User: The target is a DUF433 domain-containing protein from Planctomycetia.

Target sequence: MSTEPRTPHTKFAHIAATPGIVGGEPRVSGTRIRVRDVVAVRDLQAATPEEIATIYYPHLSLAQVYAALAYYEDHRQEIDSLKEEEATFIADMRRSKPPYLDVGEGE

Starting minibinder: QVSFAEYFAQRRSEVAEENDLSDEELERIFSAARVLAYERIRENGILPSSLQTEEEFNREFSDIIRSVIEYRKSR

Structure prediction before any mutation:
């Protein structure tokens, strides 16, 4: 694929939102990796951008990881709202099952 | 072997073939499943780079995926 330069006036290089791709959420262009996915790894794993690009999403360049994190900083309210809605769903799910979930093994 | 991204993408495709779920429903299911997986990794001290095969990922996360699907279908 050509490395044709991105448009210089695009607010967020490497980030796209396309109906029908990952729910239309902002994502790293050319991938199905959402901005919210990158933020989740950073926050839940205390991962550095370099660790994100080598351990968690080895197909992302460091530039793509930084672009996702920068997009998040400019759209925190939008992205945090999606995170909060999901956290509510997860909390409801945990309450509807036994308070203890096994640790990946039923014994 | 298989990365986290590849594992969850592959499982999403398999679930889509096995269930009549909309793209929106699948996205919500797998988004929640990934968050739960990362929480389990942190809580259990799993080193993410140590998971390399589909079998290893399934042993750690298949119950999460199944639980989210079942919960979603019950609502």
């Amino acid at each position: 694929m050509s490395t044709e330069p991105r448009t210089p006036h695009t607010k967020f290089a490497h980030i796209a939102a396309t109906p029908g791709i990952v729910g239309g959420e902002p994502r790293v262009s050319g991938t199905r990796i959402r901005v919210r996915d990158v933020v989740a790894v950073r926050d839940l794993q205390a991962a550095t951008p370099e660790e994100i690009a080598t351990i968690y999403y080895p197909h992302l360049s460091l530039a793509q990881v930084y672009a996702a994190l920068a997009y998040y900083e400019d759209h925190r309210q939008e992205i945090d709202s999606l995170k909060e809605e999901e956290a509510t769903f997860i909390a409801d799910m945990r309450r509807s099952k036994p308070p203890y979930l096994d640790v990946g093994e039923g014994e | 072997q298989v990365s986290f991204a590849e594992y969850f993408a592959q499982r999403r495709s398999e679930v889509a073939e096995e269930n009549d779920l909309s793209d929106e429903e699948l996205e919500r299911i797998f988004s929640a499943a990934r968050v739960l997986a990362y929480e389990r990794i942190r809580e259990n001290g799993i080193l993410p780079s140590s998971l390399q095969t589909e079998e290893e990922f399934n042993r750690e996360f298949s119950d999460i995926i199944r639980s989210v699907i079942e919960y979603r279908k019950s609502r």

Expert: Every structure and outcome here is computed rather than measured, with each design judged at its predicted binding interface.

User: The first candidate changes the binder's third helix, with Y to R at position 71 and R to I at position 72. Y71 rests against target F89, D92 and M93, and R72 against F89. What happens?

Expert: It ranks far lower than the starting design, which remains the reference. The binder has no reliable predicted placement, so new contacts cannot be read. Losing an aromatic ring beside the target's greasy F89 and M93 may be costly, but either swap could be responsible.

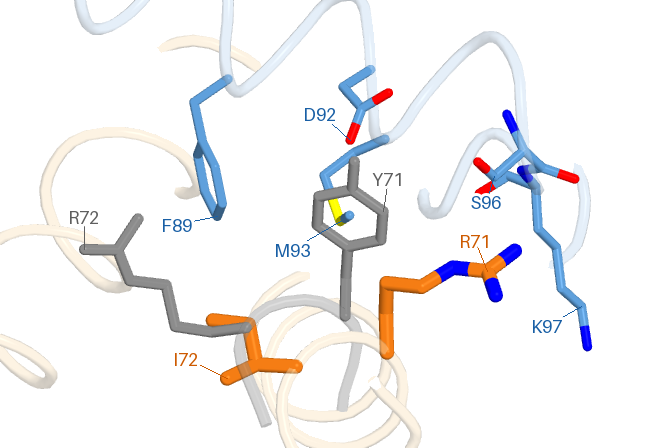
Y to R at position 71 and R to I at position 72 near target F89, D92 and M93, with old side chains gray, new ones orange and target residues blue. In every panel, a dashed line is a polar contact in that particular model; the text goes by what most predictions agree on, which may be fewer bonds.

User: What if Y to R at position 71 comes with E to D at position 6? Binder E6 only grazes target H59.

Expert: This also scores far below the reference, and how it docks is uncertain. The shared swap puts suspicion on position 71, though it is not isolated.

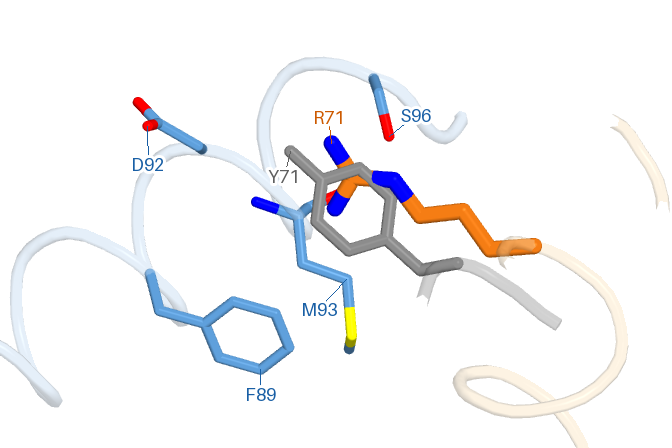
Y to R at position 71, overlaid on the earlier design's pose, near target F89, D92 and M93.

User: And Y to E at position 71 alone, replacing the ring that meets target F89, D92 and M93?

Expert: That is predicted to be very damaging, again leaving no trustworthy placement. Glutamate could repel target D92, but repulsion would not explain the arginine candidates. The simpler inference is that this patch favors a broad, mostly nonpolar ring over either charge.

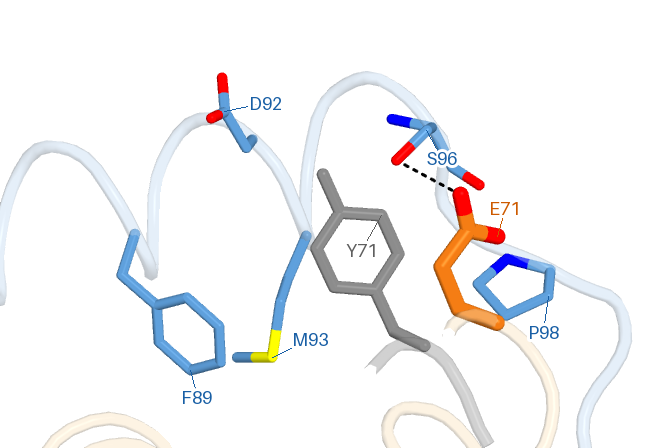
Y to E at position 71, near target F89, D92 and M93.

User: How about Y to F at position 38 with S to E at position 67? Y38, in the binder's second helix, lies against target V41, L44, Q45 and Y56, with a backbone hydrogen bond involving Q45. S67 brushes target M93 and K97.

Expert: The candidate is far inferior by the score. Yet F38 keeps those contacts, and E67 lightly touches target M93 and Y100, so the contacts don't explain the drop. Either the missing hydroxyl or the added charge might matter.

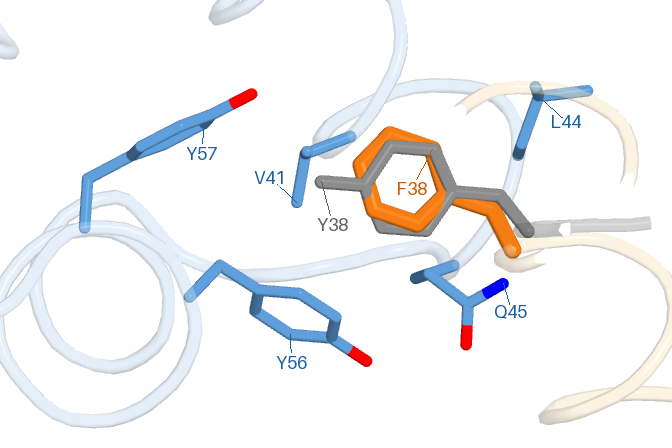
Y to F at position 38, near target V41, L44, Q45 and Y56.

User: Take L to F at position 36 and Y to N at position 38. L36 touches target I90, while Y38 covers the patch around target V41 and Y56.

Expert: This is expected to be a much weaker binder. F36 reaches target I90, M93, R94 and L101, but N38 has no lasting contact. The binder shifts, gaining contacts through its D23 and E27 while its S3, A5 and P48 lose target P58, Y57 and Y56. A small polar residue probably cannot replace the ring, though the bulkier F36 may also drive the movement.

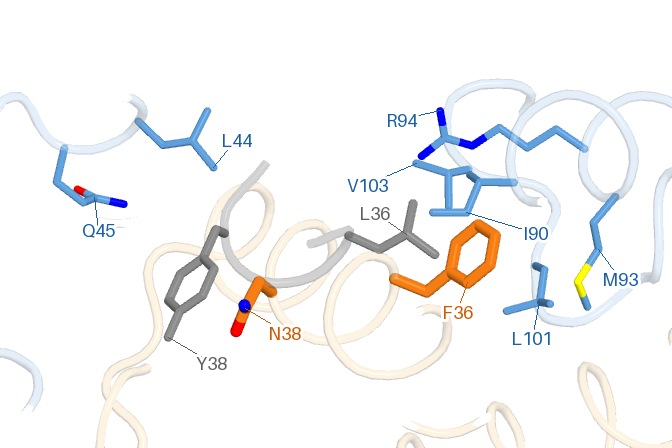
L to F at position 36 and Y to N at position 38, near target L44, Q45, I90, M93 and R94.

User: What about A to G at position 32 and R to L at position 75? A32 nestles against target F89 and I90 and has a backbone hydrogen bond with E86. R75, the binder's last residue, makes no steady contact.

Expert: The pair ranks far lower, with no dependable model of the complex. Glycine removes a methyl group and tends to loosen helices, making it the likelier cause, although the swaps are not separated.

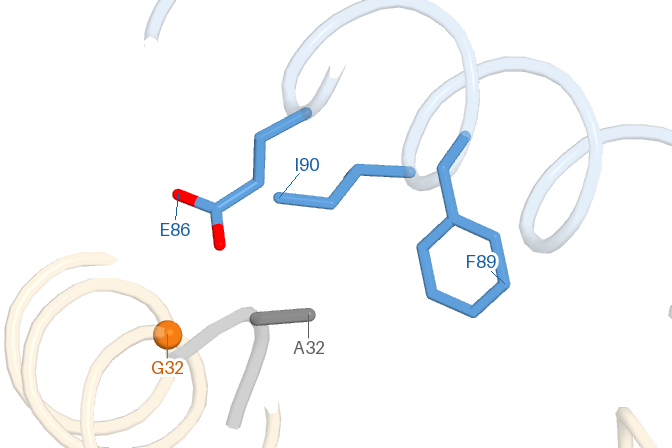
A to G at position 32, overlaid on the earlier design's pose, near target E86, F89 and I90.

User: How does V to Y at position 35 fare? V35 sits against target I90 from the second helix.

Expert: It scores below the reference. Y35 keeps I90 and also reaches target L44, so touching more is not enough. A compact nonpolar side chain may fit between them better than a large ring with a hydroxyl.

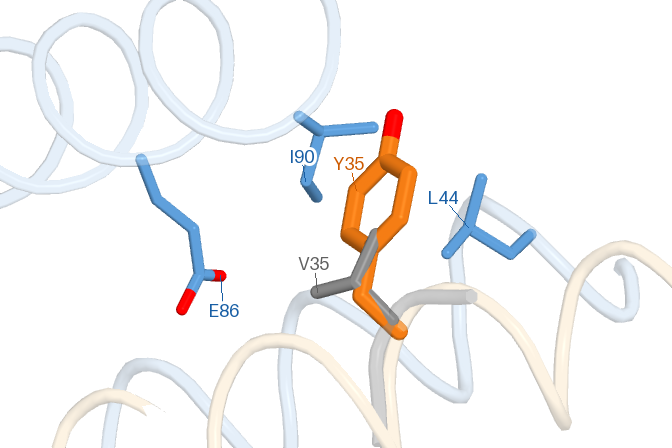
V to Y at position 35, near target L44, E86 and I90.

User: And K to L at position 73? K73 is in the third helix and has no steady contact with the target.

Expert: This ranks higher and becomes the reference, so L73 is carried forward. The leucine makes no steady target contact either, leaving the gain unexplained by contacts at this position. It might stabilize the helix that presents binder Y71 and R72.

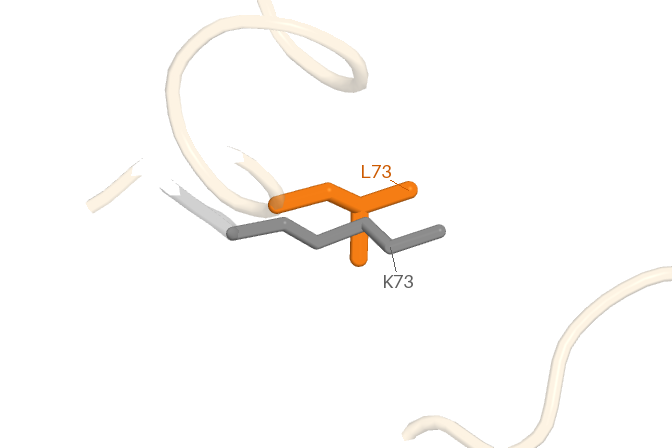
K to L at position 73, with no target residue close enough to draw.

User: On that reference, what do L to S at position 51 and R to Y at position 72 do? L51 is a loop residue without lasting target contact, and R72 leans on target F89.

Expert: They are predicted to be damaging together. S51 stays out of contact and Y72 still meets F89, while binder Y38 gains contact with target A40 and a hydrogen bond to Y57. These contacts offer no clear cause for the decline.

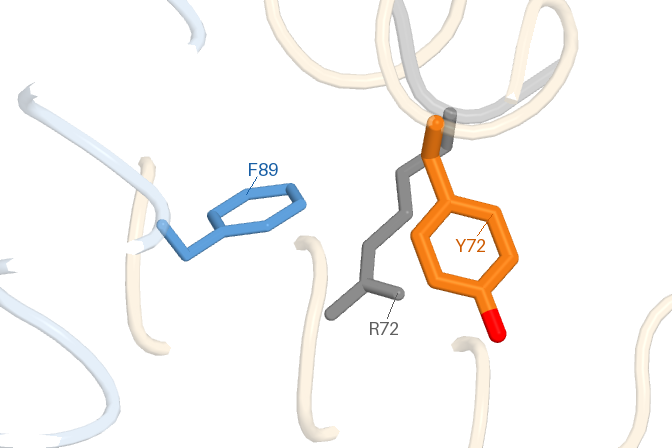
R to Y at position 72, beside target F89.

User: Suppose V to Y at position 35 is combined with Y to N at position 38. In this reference V35 touches target L44 and I90, and Y38 still meets V41, L44, Q45 and Y56.

Expert: The result scores far below the reference. Y35 holds the same partners. N38 keeps L44 and the backbone hydrogen bond with Q45, but loses V41 and Y56. Since Y35 alone costs less on the earlier reference, losing the ring at 38 probably adds to the damage.

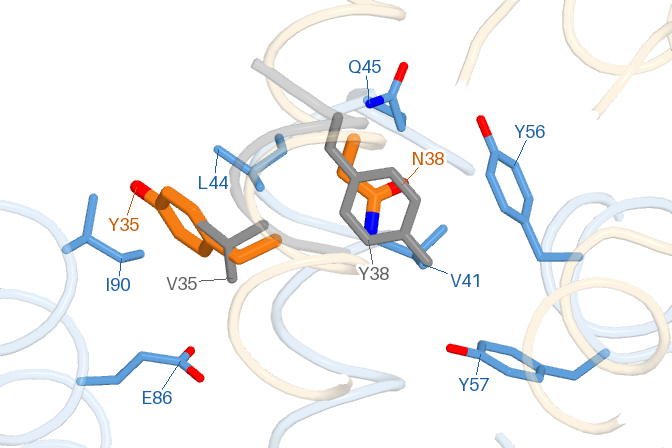
Y to N at position 38 and V to Y at position 35, near target V41, L44, Q45, Y56 and I90.

User: What about I to V at position 65, a third-helix residue with no steady target contact?

Expert: It is expected to be a much weaker binder, and its position on the target becomes uncertain. No direct contact accounts for this. I65 may help hold the binder's helices together, where even one missing carbon could leave a gap.

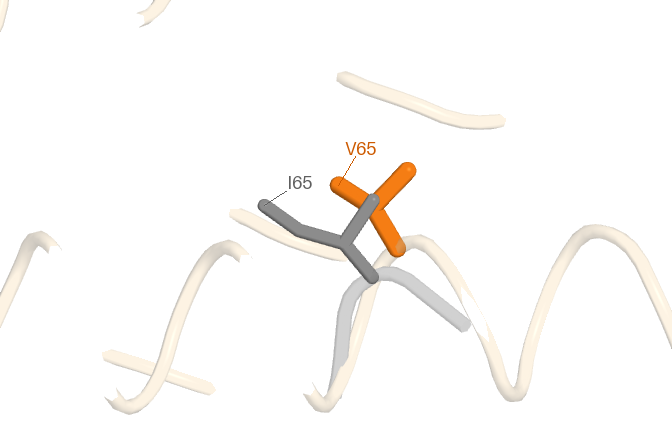
I to V at position 65, with no target residue close enough to draw.

User: Consider Y to T at position 38 with S to G at position 67. Y38 spans target V41, L44, Q45 and Y56, and S67 now rests on target Y100.

Expert: That candidate is far inferior by the score. T38 retains only L44, and G67 just skims target M93 and K97. Binder S31 gains a hydrogen bond to target R36, but binder A5 loses its backbone bond with Y56, and binder I41 loses Q45. Threonine seems too small to cover the patch, and glycine may also weaken the third helix.

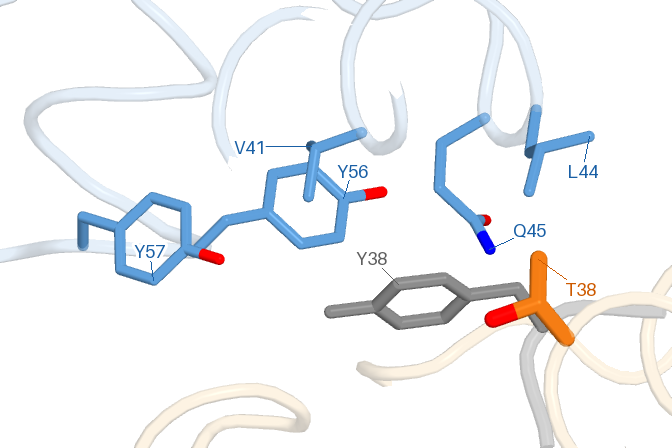
Y to T at position 38, near target V41, L44, Q45 and Y56.

User: What comes of E to D at position 27 and R to I at position 40, both in the second helix? E27 touches target V22 and forms a salt bridge with R32. R40 grazes target Y100.

Expert: This scores above the reference and replaces it, adding D27 and I40 to L73. D27 keeps the salt bridge but leaves V22, and I40 only brushes target R94. Elsewhere, binder A32 settles against target E86, L36 meets target R94, and E43 forms a salt bridge with R94, while binder D23 loses its bridge to target R32. Removing a positive charge may make R94 easier to approach, but neither swap can be credited alone.

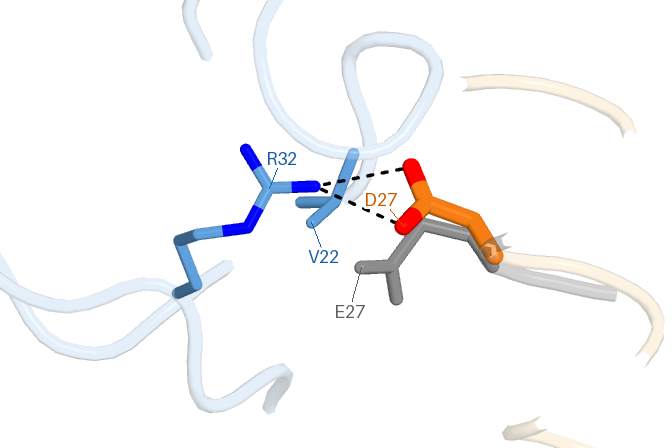
E to D at position 27, near target V22 and R32.

User: What does R to Y at position 72 do by itself? R72 still lies against target F89.

Expert: It ranks lower. Y72 keeps F89, but binder A32 loses its close fit against target E86, and binder S67 loses target P98. With both Y72 candidates falling behind, arginine's flexible chain may suit this spot better than a rigid ring.

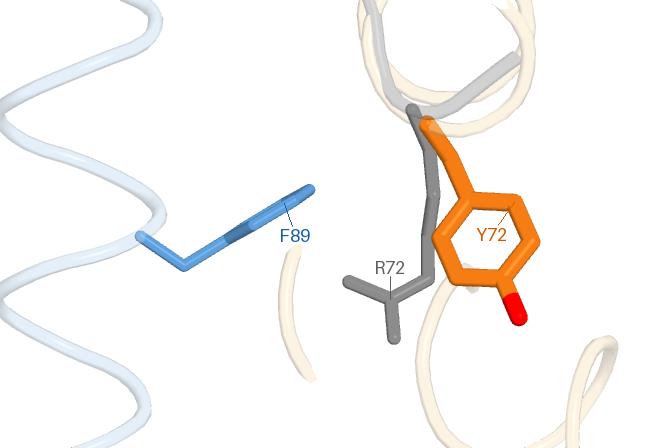
R to Y at position 72, beside target F89.

User: How about A to Q at position 32 and E to G at position 43? A32 is tucked against target E86, F89 and I90, and E43 pairs with target R94.

Expert: These are predicted to be highly damaging, and no reliable docking emerges. Glutamine may crowd a snug site, while glycine cannot form the salt bridge. Along with the G32 candidate, this suggests that alanine is the size that fits, though neither tests position 32 alone.

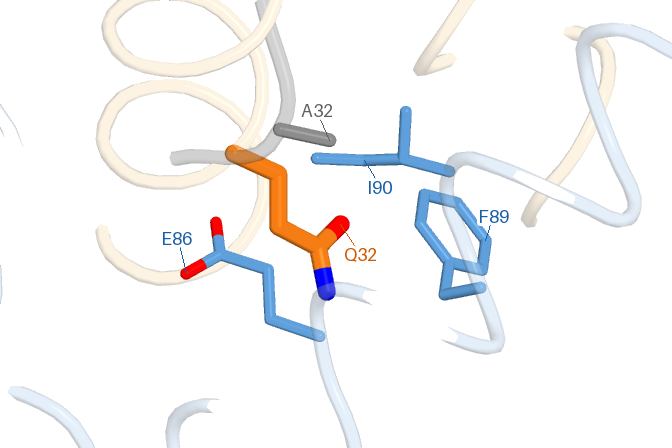
A to Q at position 32, near target E86, F89 and I90.

User: And P to Y at position 48? P48 sits in a binder loop, against target Y56.

Expert: The score puts it far below the reference. Y48 still touches Y56, but binder F4, V35 and I41 lose target I55, L44 and Q45, respectively. Proline's compact, rigid ring probably shapes the loop so that other parts of the binder can sit close.

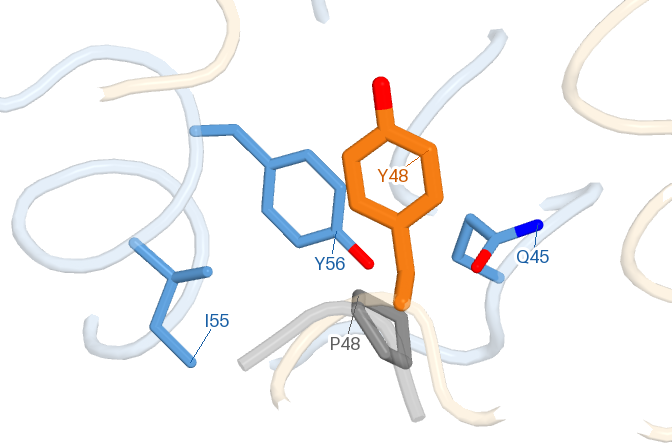
P to Y at position 48, near target Q45, I55 and Y56.

User: What happens with A to V at position 5 and I to V at position 41? A5, in the first helix, touches target Y57 and makes a backbone-to-backbone hydrogen bond with Y56. I41 rests on target Q45.

Expert: The pair ranks far lower. V5 keeps Y57 but loses the hydrogen bond, and binder V41 hardly reaches Q45. Binder F4 and S67 also lose target I55 and P98. Valine may be too bulky at 5, too short at 41, or both.

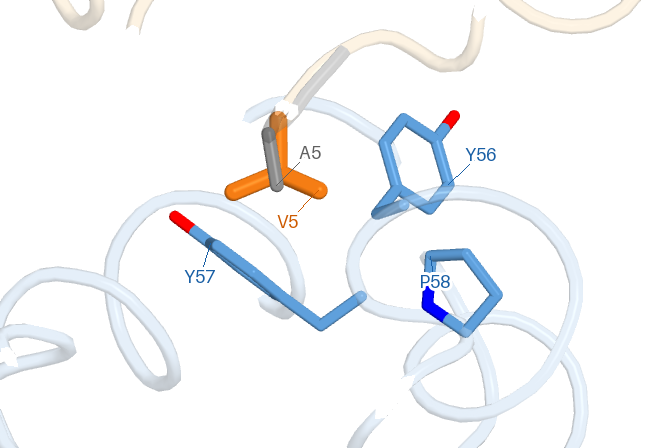
A to V at position 5, near target Y56, Y57 and P58.

User: What about R to E at position 34? The binder's R34 forms a salt bridge with target D37, but also sits near the target's own positively charged R34.

Expert: It is expected to be a much weaker binder, with no dependable placement. Reversing the charge might relieve one repulsion, but it would replace the salt bridge with two neighboring acids. Pairing with D37 appears to matter more.

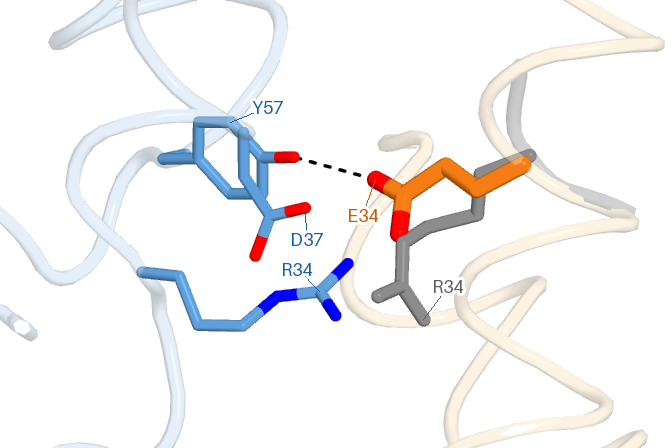
R to E at position 34, near target R34, D37 and Y57.

User: Which design is best overall, and what does this target want from a binder?

Expert: The best carries E to D at position 27, R to I at position 40 and K to L at position 73. It ranks far higher than the start, and its interface is confidently predicted.

Final sequence: QVSFAEYFAQRRSEVAEENDLSDEELDRIFSAARVLAYEIIRENGILPSSLQTEEEFNREFSDIIRSVIEYRLSR

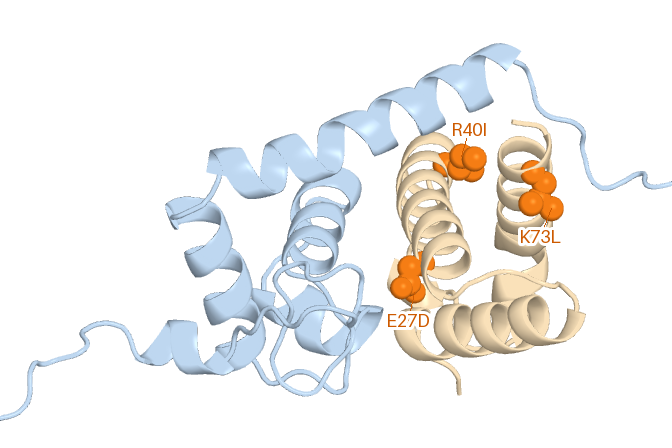
The whole final complex, with the target pale blue, the binder pale orange and side chains that differ from the start as orange spheres.

The predictions favor covering two largely nonpolar target patches. Around target F89, I90 and M93, they favor a small alanine at binder position 32, a compact valine at 35, tyrosine at 71 and arginine over tyrosine at 72. Around target V41, L44, Q45 and Y56, they favor tyrosine at binder 38, isoleucine at 41 and proline at 48, with alanine at 5 allowing a backbone bond to Y56. Support for 5, 32, 38 and 41 comes only from paired swaps.

The preferred design also matches charges, with binder R34 facing target D37, binder D27 facing target R32, and binder E39 and E43 facing target R94. Away from direct contact, the predictions favor isoleucine at 65 and leucine at 73, perhaps for the binder's own fold.

They argue against a charge at binder 71, an acid at 34, small polar residues at 38, tyrosine at 35 or 48, and trimming I65. The favored swaps all lie at the interface's edge or away from it, and leave its central side chains intact.